Biochemist: The target is a DUF7352 domain-containing protein from Bacteroidota: MNTIHKFILPMKEESTITMPFGARIIKGENQEGFVAIWAIINTAAPSVDRHFRLYKTGQEIKETPEKLVFIGRADIHVGMDIGMHIFELI

The starting nanobody, numbered sequentially along its chain, is: QVQLQESGGGLVQAGSSLRLACAATGSTSNILKMGWYRQAPGKQRGMVAIILDDGSTYYADSVKGRFTISRDNAKNTVYLQMNSLKPEDTATYYCHALSLIYTYGESDLKSYWGQGTQVTVSS

Structural biologist: Every structure and binding effect here is computed rather than measured.

Biochemist: In the binder's CDR3, Leu98 rests against target Glu32 and Phe34, while Glu106 touches target His5 and hydrogen-bonds to the Lys6 backbone. Would you expect L98V with E106Q to help engagement?

Structural biologist: Yes, it is predicted to help, making this variant the template for further substitutions. Val98 keeps only Glu32, and Gln106 makes glutamate's contacts without the charge. The contacts don't explain the gain.

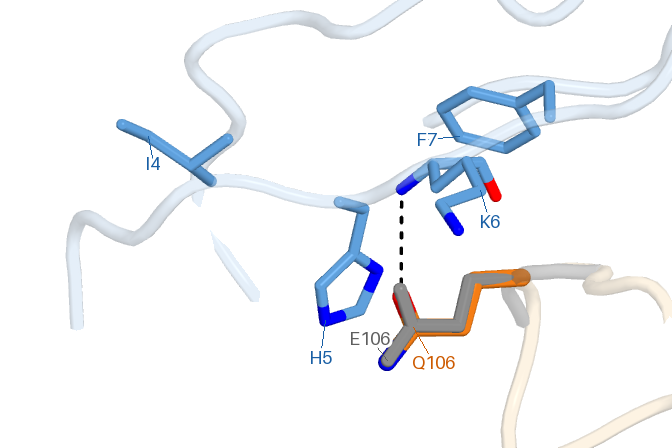
E106Q beside target Ile4, His5, Lys6 and Phe7, with the old side chain gray, the new one orange and target residues blue. These views use one predicted model apiece and draw its polar contacts as dashes; a bond that most other predictions lack is treated as absent in the text.

Biochemist: CDR3's Asp108 salt-bridges target Lys6 and hydrogen-bonds to Gln31; Leu109 nestles against target Ile8, Gln31, Glu32 and Phe34. If built, would a D108S, L109S variant beat the template?

Structural biologist: Probably not; it is predicted to fall far short. No reliable binding pose emerges, plausibly because serines replace neither the charge nor the hydrophobic bulk.

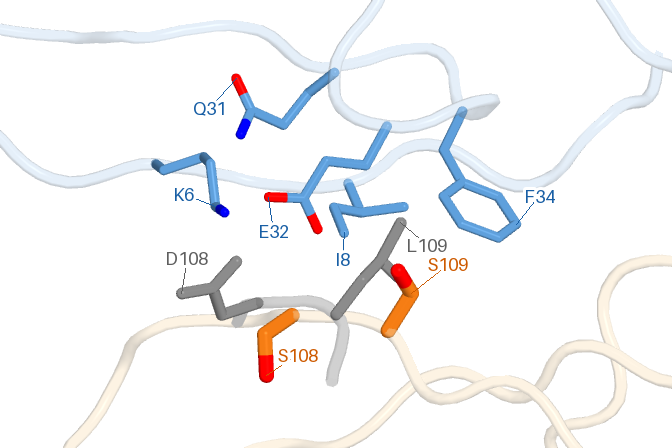
D108S and L109S with target Lys6, Ile8, Gln31, Glu32 and Phe34.

Biochemist: CDR2's Tyr58 touches target Val78, and CDR3's Leu100 touches target Ile8. Y58L with L100T: gain, loss, or wash?

Structural biologist: A large predicted loss. Leu58 meets target Gly79, which binder Met47 leaves, and Thr100 has no lasting contact. Both smaller side chains probably cover hydrophobic surface less well.

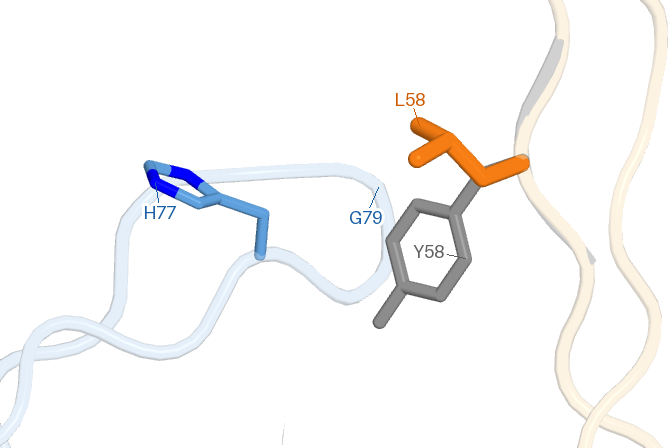
Y58L near target His77 and Gly79, with the old binder laid onto the new pose.

Biochemist: CDR3's Gly105 grazes target His5 and Phe7, and Leu109 sits against the target's Ile8 and Phe34 patch. Any binding benefit from G105R with L109F?

Structural biologist: None; it's a severe predicted liability. Arg105 reaches target Pro20, Thr43, Ala45 and Ser47, and Phe109 keeps leucine's partners. But binder Asp108 loses target Gln31, and binder Met47 loses Gly79, suggesting that added bulk shifts the fit.

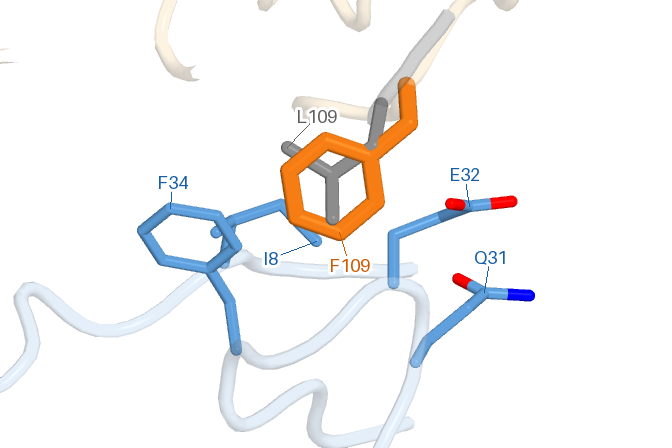
L109F among target Ile8, Gln31, Glu32 and Phe34.

Biochemist: In CDR3, Val98 touches target Glu32, while Ile101 has no consistent partner. How does V98L with I101L compare with the template in affinity?

Structural biologist: It is predicted to fall short. Leu98 regains target Phe34, Leu101 stays unengaged, and binder Met47 loses target Gly79. Those contacts offer no clear cause.

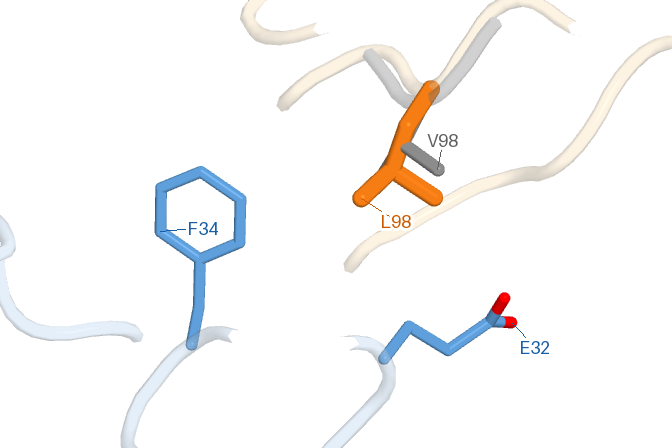
V98L beside target Glu32 and Phe34.

Biochemist: CDR3's Ser107 hydrogen-bonds to the target backbone at Lys6 and Ile8, and Leu109 covers the neighbouring patch. Is binding preserved with S107E and L109N?

Structural biologist: No, predicted binding drops sharply, with no dependable pose. Polar asparagine probably suits that largely hydrophobic patch poorly, and glutamate may disturb the pairing with the target strand.

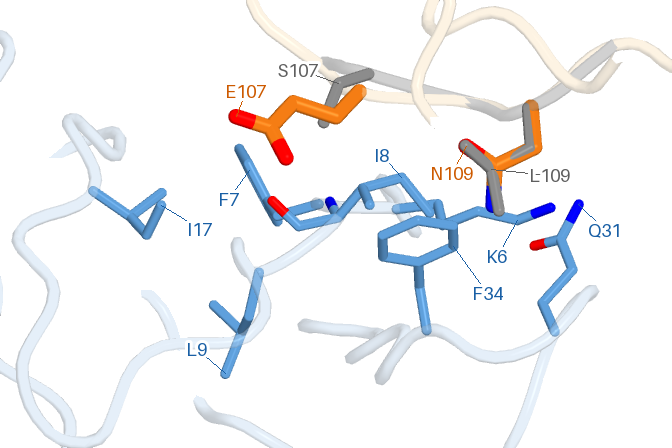
S107E and L109N laid onto the earlier design's pose, near target Lys6, Phe7, Ile8, Gln31 and Phe34.

Biochemist: CDR3's Gln106 contacts target His5 and Lys6, and Ser111 skims target Glu32. Would you expect Q106E with S111K to help?

Structural biologist: No, it is expected to greatly hinder engagement. Glu106 keeps those contacts, and Lys111 salt-bridges Glu32, which binder Val98 loses. The bridge may not repay the cost of bringing two more charges into the interface.

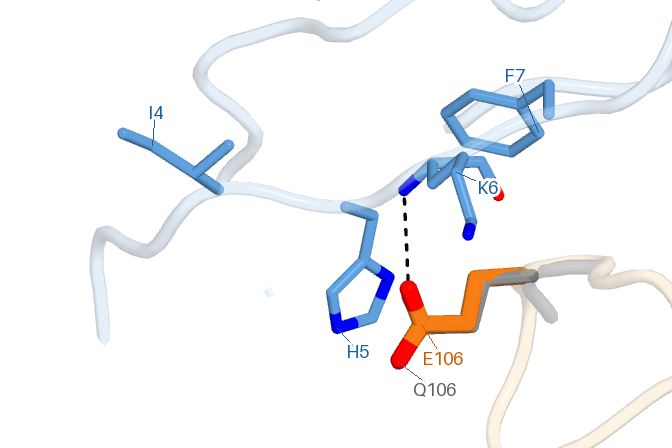
Q106E beside target Ile4, His5, Lys6 and Phe7.

Biochemist: CDR1's Lys33 hydrogen-bonds to the target's Glu32 backbone and leans on Phe34, which CDR2's Leu52 only brushes. Would a K33R, L52F variant beat the template?

Structural biologist: Most likely, yes, by prediction, and it becomes the template. Arg33 keeps lysine's contacts, while Phe52 spans target Met11, Phe34 and Val78. Binder Tyr58 gains target Lys56 and Ile82, and binder Val98 trades Glu32 for Phe34. The ring plausibly fills out a hydrophobic patch, though either substitution could contribute.

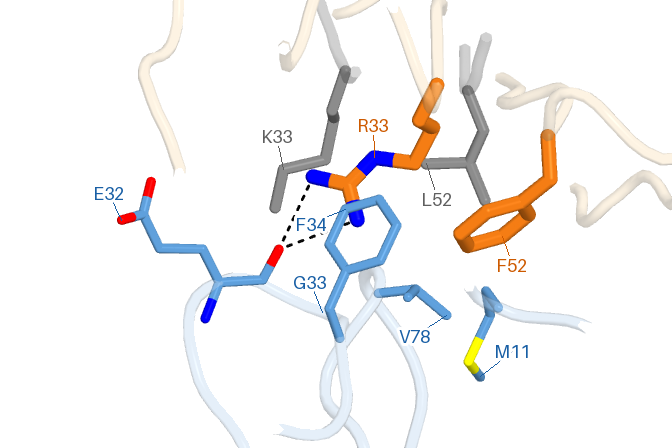
K33R and L52F with target Met11, Glu32, Gly33, Phe34 and Val78.

Biochemist: Binder Ser107 pairs with the target strand at Lys6 and Ile8, and Ser111 hardly reaches target Glu32. S107D with S111N: gain, loss, or wash?

Structural biologist: A predicted loss. Asp107 still bonds to the strand and adds target Phe7, while Asn111 stays marginal. Binder Gln106, however, loses target His5 and Lys6, so the loop may sit less well.

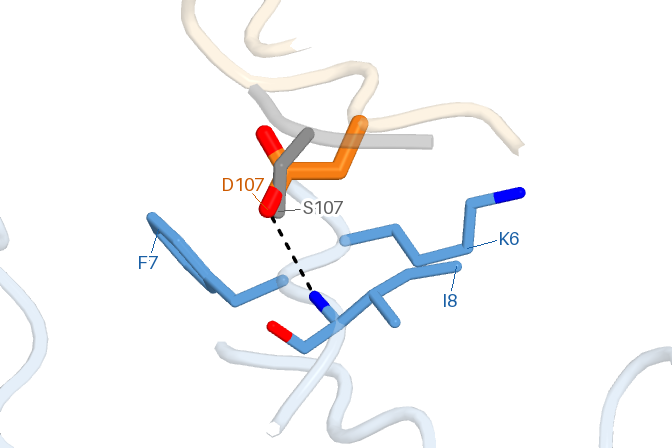
S107D against target Lys6, Phe7 and Ile8.

Biochemist: CDR2's Ile50 touches target Val78, and Ser107 lies along that same strand. Any benefit from I50M with S107W?

Structural biologist: None; it's a major predicted liability. Met50 keeps Val78. Trp107 retains target Lys6 and meets Phe7 but loses Ile8, and binder Tyr58 loses its bond to target Lys56. Tryptophan may be too bulky for close strand pairing.

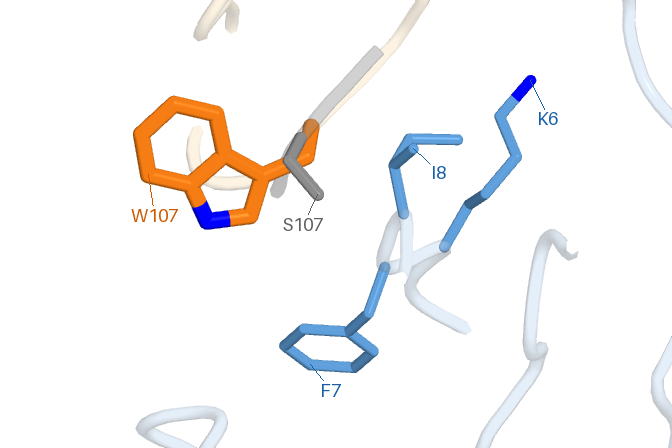
S107W against target Lys6, Phe7 and Ile8.

Biochemist: Binder Phe52 covers target Met11, Phe34 and Val78, and binder Val98 touches Phe34. How does F52Y with V98F compare in affinity?

Structural biologist: It is predicted to outperform the template, and replaces it. Tyr52 gives up Val78 but hydrogen-bonds to the target's Gly33 backbone, while Phe98 reaches both target Glu32 and Phe34. Together these apparently outweigh the packing lost elsewhere, at target Ile8, Gln31 and Gly79.

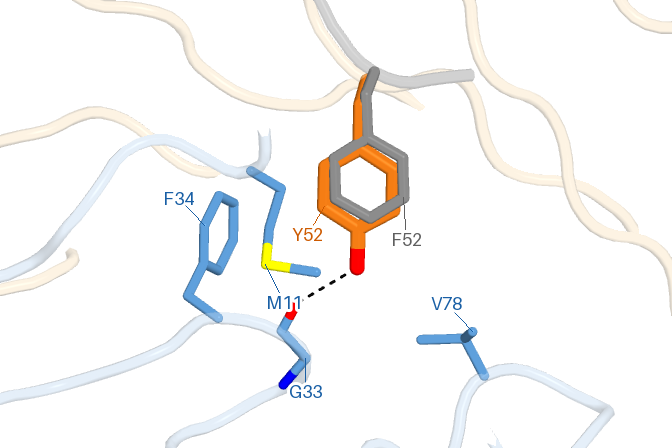
F52Y with target Met11, Gly33, Phe34 and Val78.

Biochemist: So binder Tyr52 holds target Met11, Gly33 and Phe34, and Phe98 holds target Glu32 and Phe34. Is binding preserved with Y52K and F98W?

Structural biologist: No, it's predicted to be much reduced. Trp98 keeps both partners, but Lys52 finds no stable contact, and binder Ile50 and Tyr58 lose target Val78 and Ile82, respectively. A flexible, charged chain probably cannot replace the ring on this hydrophobic surface.

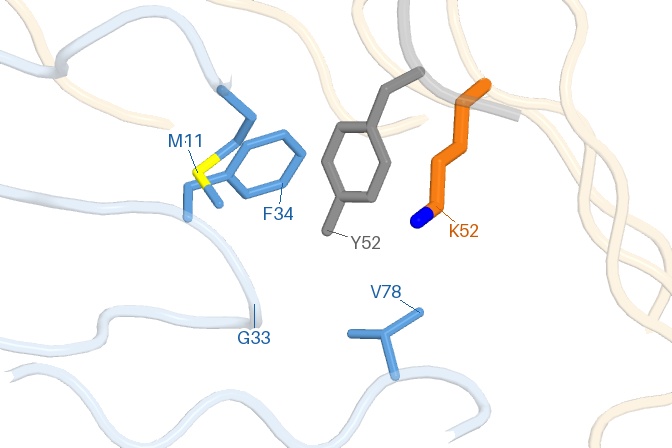
Y52K with target Met11, Gly33, Phe34 and Val78.

Biochemist: CDR1's Leu32 rests on target Phe34, and binder Gly105 grazes target His5 and Phe7. Would you expect L32F with G105S to help?

Structural biologist: No, modelled engagement is far poorer. Phe32 adds target Pro10, and Ser105 hydrogen-bonds to target His5 and touches Pro20. Yet binder Gln106 loses its bond to target Lys6, so perhaps the loop needs glycine's flexibility.

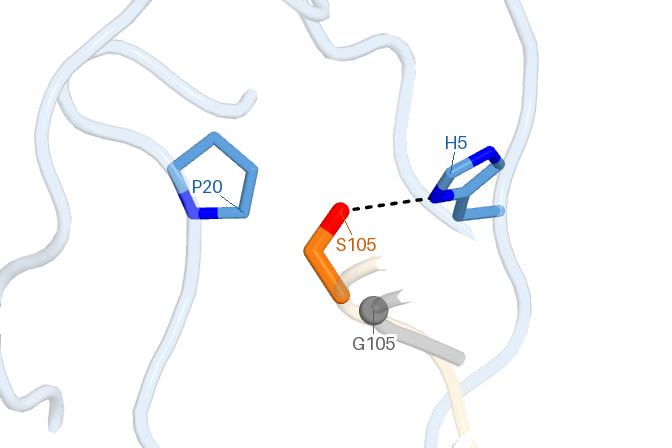
G105S near target His5 and Pro20.

Biochemist: Binder Leu100 and Leu109 both lie against target Ile8, and Leu109 also meets target Phe34. Would an L100F, L109P variant beat the template?

Structural biologist: Probably not; it is expected to fall far short, with no convincing pose. Proline lacks leucine's reach and restricts the backbone, which may distort the loop, though Phe100 could also crowd Ile8.

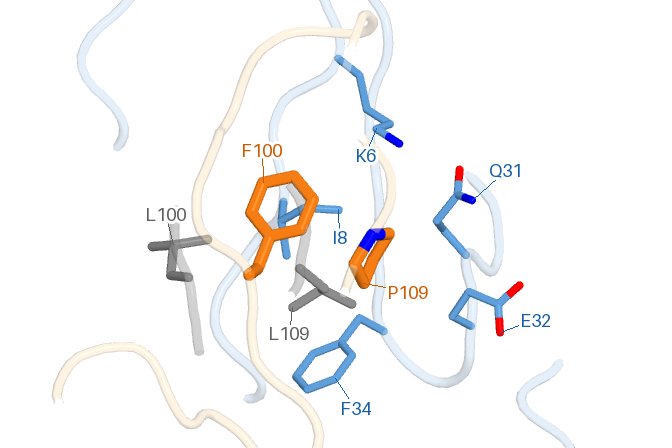
L100F and L109P with target Lys6, Ile8, Gln31, Glu32 and Phe34.

Biochemist: With binder Leu32 on target Phe34, and CDR3's Tyr104 just brushing target His5, is L32F with Y104T a gain, loss, or wash?

Structural biologist: A large predicted loss. Phe32 again adds target Pro10, and Thr104 remains peripheral, so the contacts don't explain it. Another poor result with Phe32 casts suspicion on the ring without isolating it.

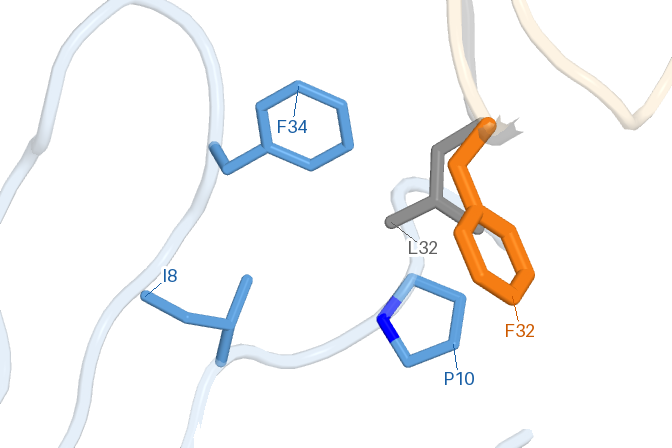
L32F near target Ile8, Pro10 and Phe34.

Biochemist: CDR2's Tyr59 skims target Gly79, and binder Ser107 bonds to the target backbone at Lys6 and Ile8. Any benefit from Y59L with S107Q?

Structural biologist: None; it's a predicted liability. Leu59 stays at the fringe, while Gln107 keeps both bonds and adds target Phe7. The contacts reveal no cause, though the result fits a preference for a small residue at 107.

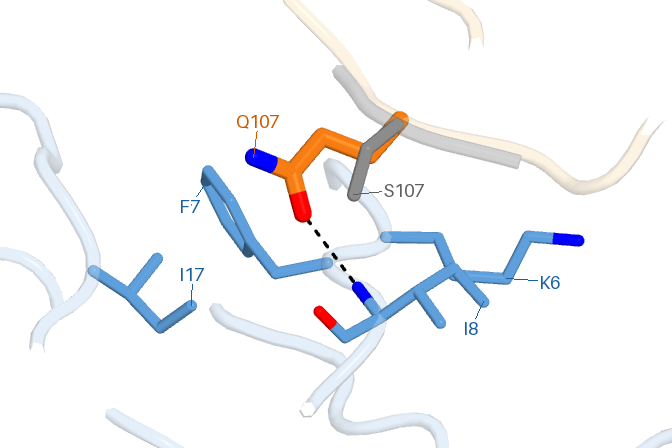
S107Q with target Lys6, Phe7, Ile8 and Ile17.

Biochemist: Which design comes out best overall?

Structural biologist: The one carrying K33R, L52Y, L98F and E106Q, which is predicted to bind far better than the starting nanobody, with a confidently modelled interface: QVQLQESGGGLVQAGSSLRLACAATGSTSNILRMGWYRQAPGKQRGMVAIIYDDGSTYYADSVKGRFTISRDNAKNTVYLQMNSLKPEDTATYYCHAFSLIYTYGQSDLKSYWGQGTQVTVSS

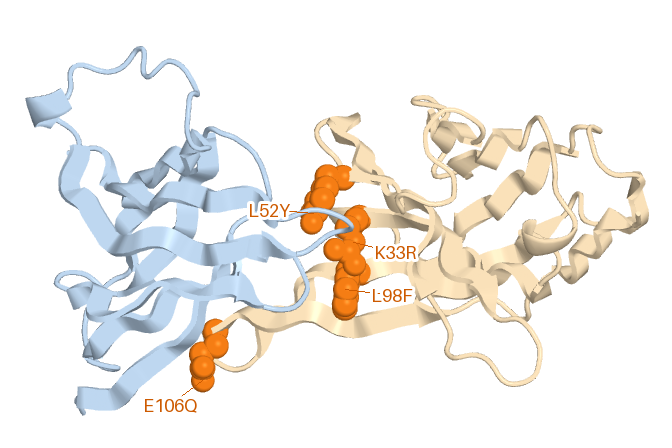
The whole final complex, with the target pale blue, the binder pale orange and side chains that differ from the start as orange spheres.

Biochemist: So what does this target want from a binder?

Structural biologist: The predictions favor a CDR3 that pairs with the target strand from His5 to Ile8, using flexible Gly105, neutral Gln106 and small Ser107. Next to these, acidic Asp108 engages target Lys6 and Gln31, while binder Leu100 and Leu109 give target Ile8 aliphatic cover.

Around target Phe34, they favor aromatic rings at binder positions 52 and 98, alongside binder Leu32, Arg33 and Leu109, with Tyr52 and Arg33 also hydrogen-bonding to the target backbone. Binder Met47, Ile50 and Tyr58 supply hydrophobic contact at target Val78, and that tyrosine also reaches target Lys56, Met80 and Ile82.

They disfavor enlarging binder positions 32, 105 or 107, replacing Tyr58, Leu100, Asp108 or Leu109 in the ways tried, and putting lysine at 52. Since the substitutions come in pairs, each single-position preference is an inference. Extra contacts alone are a poor guide: several variants gain some and still lose predicted affinity.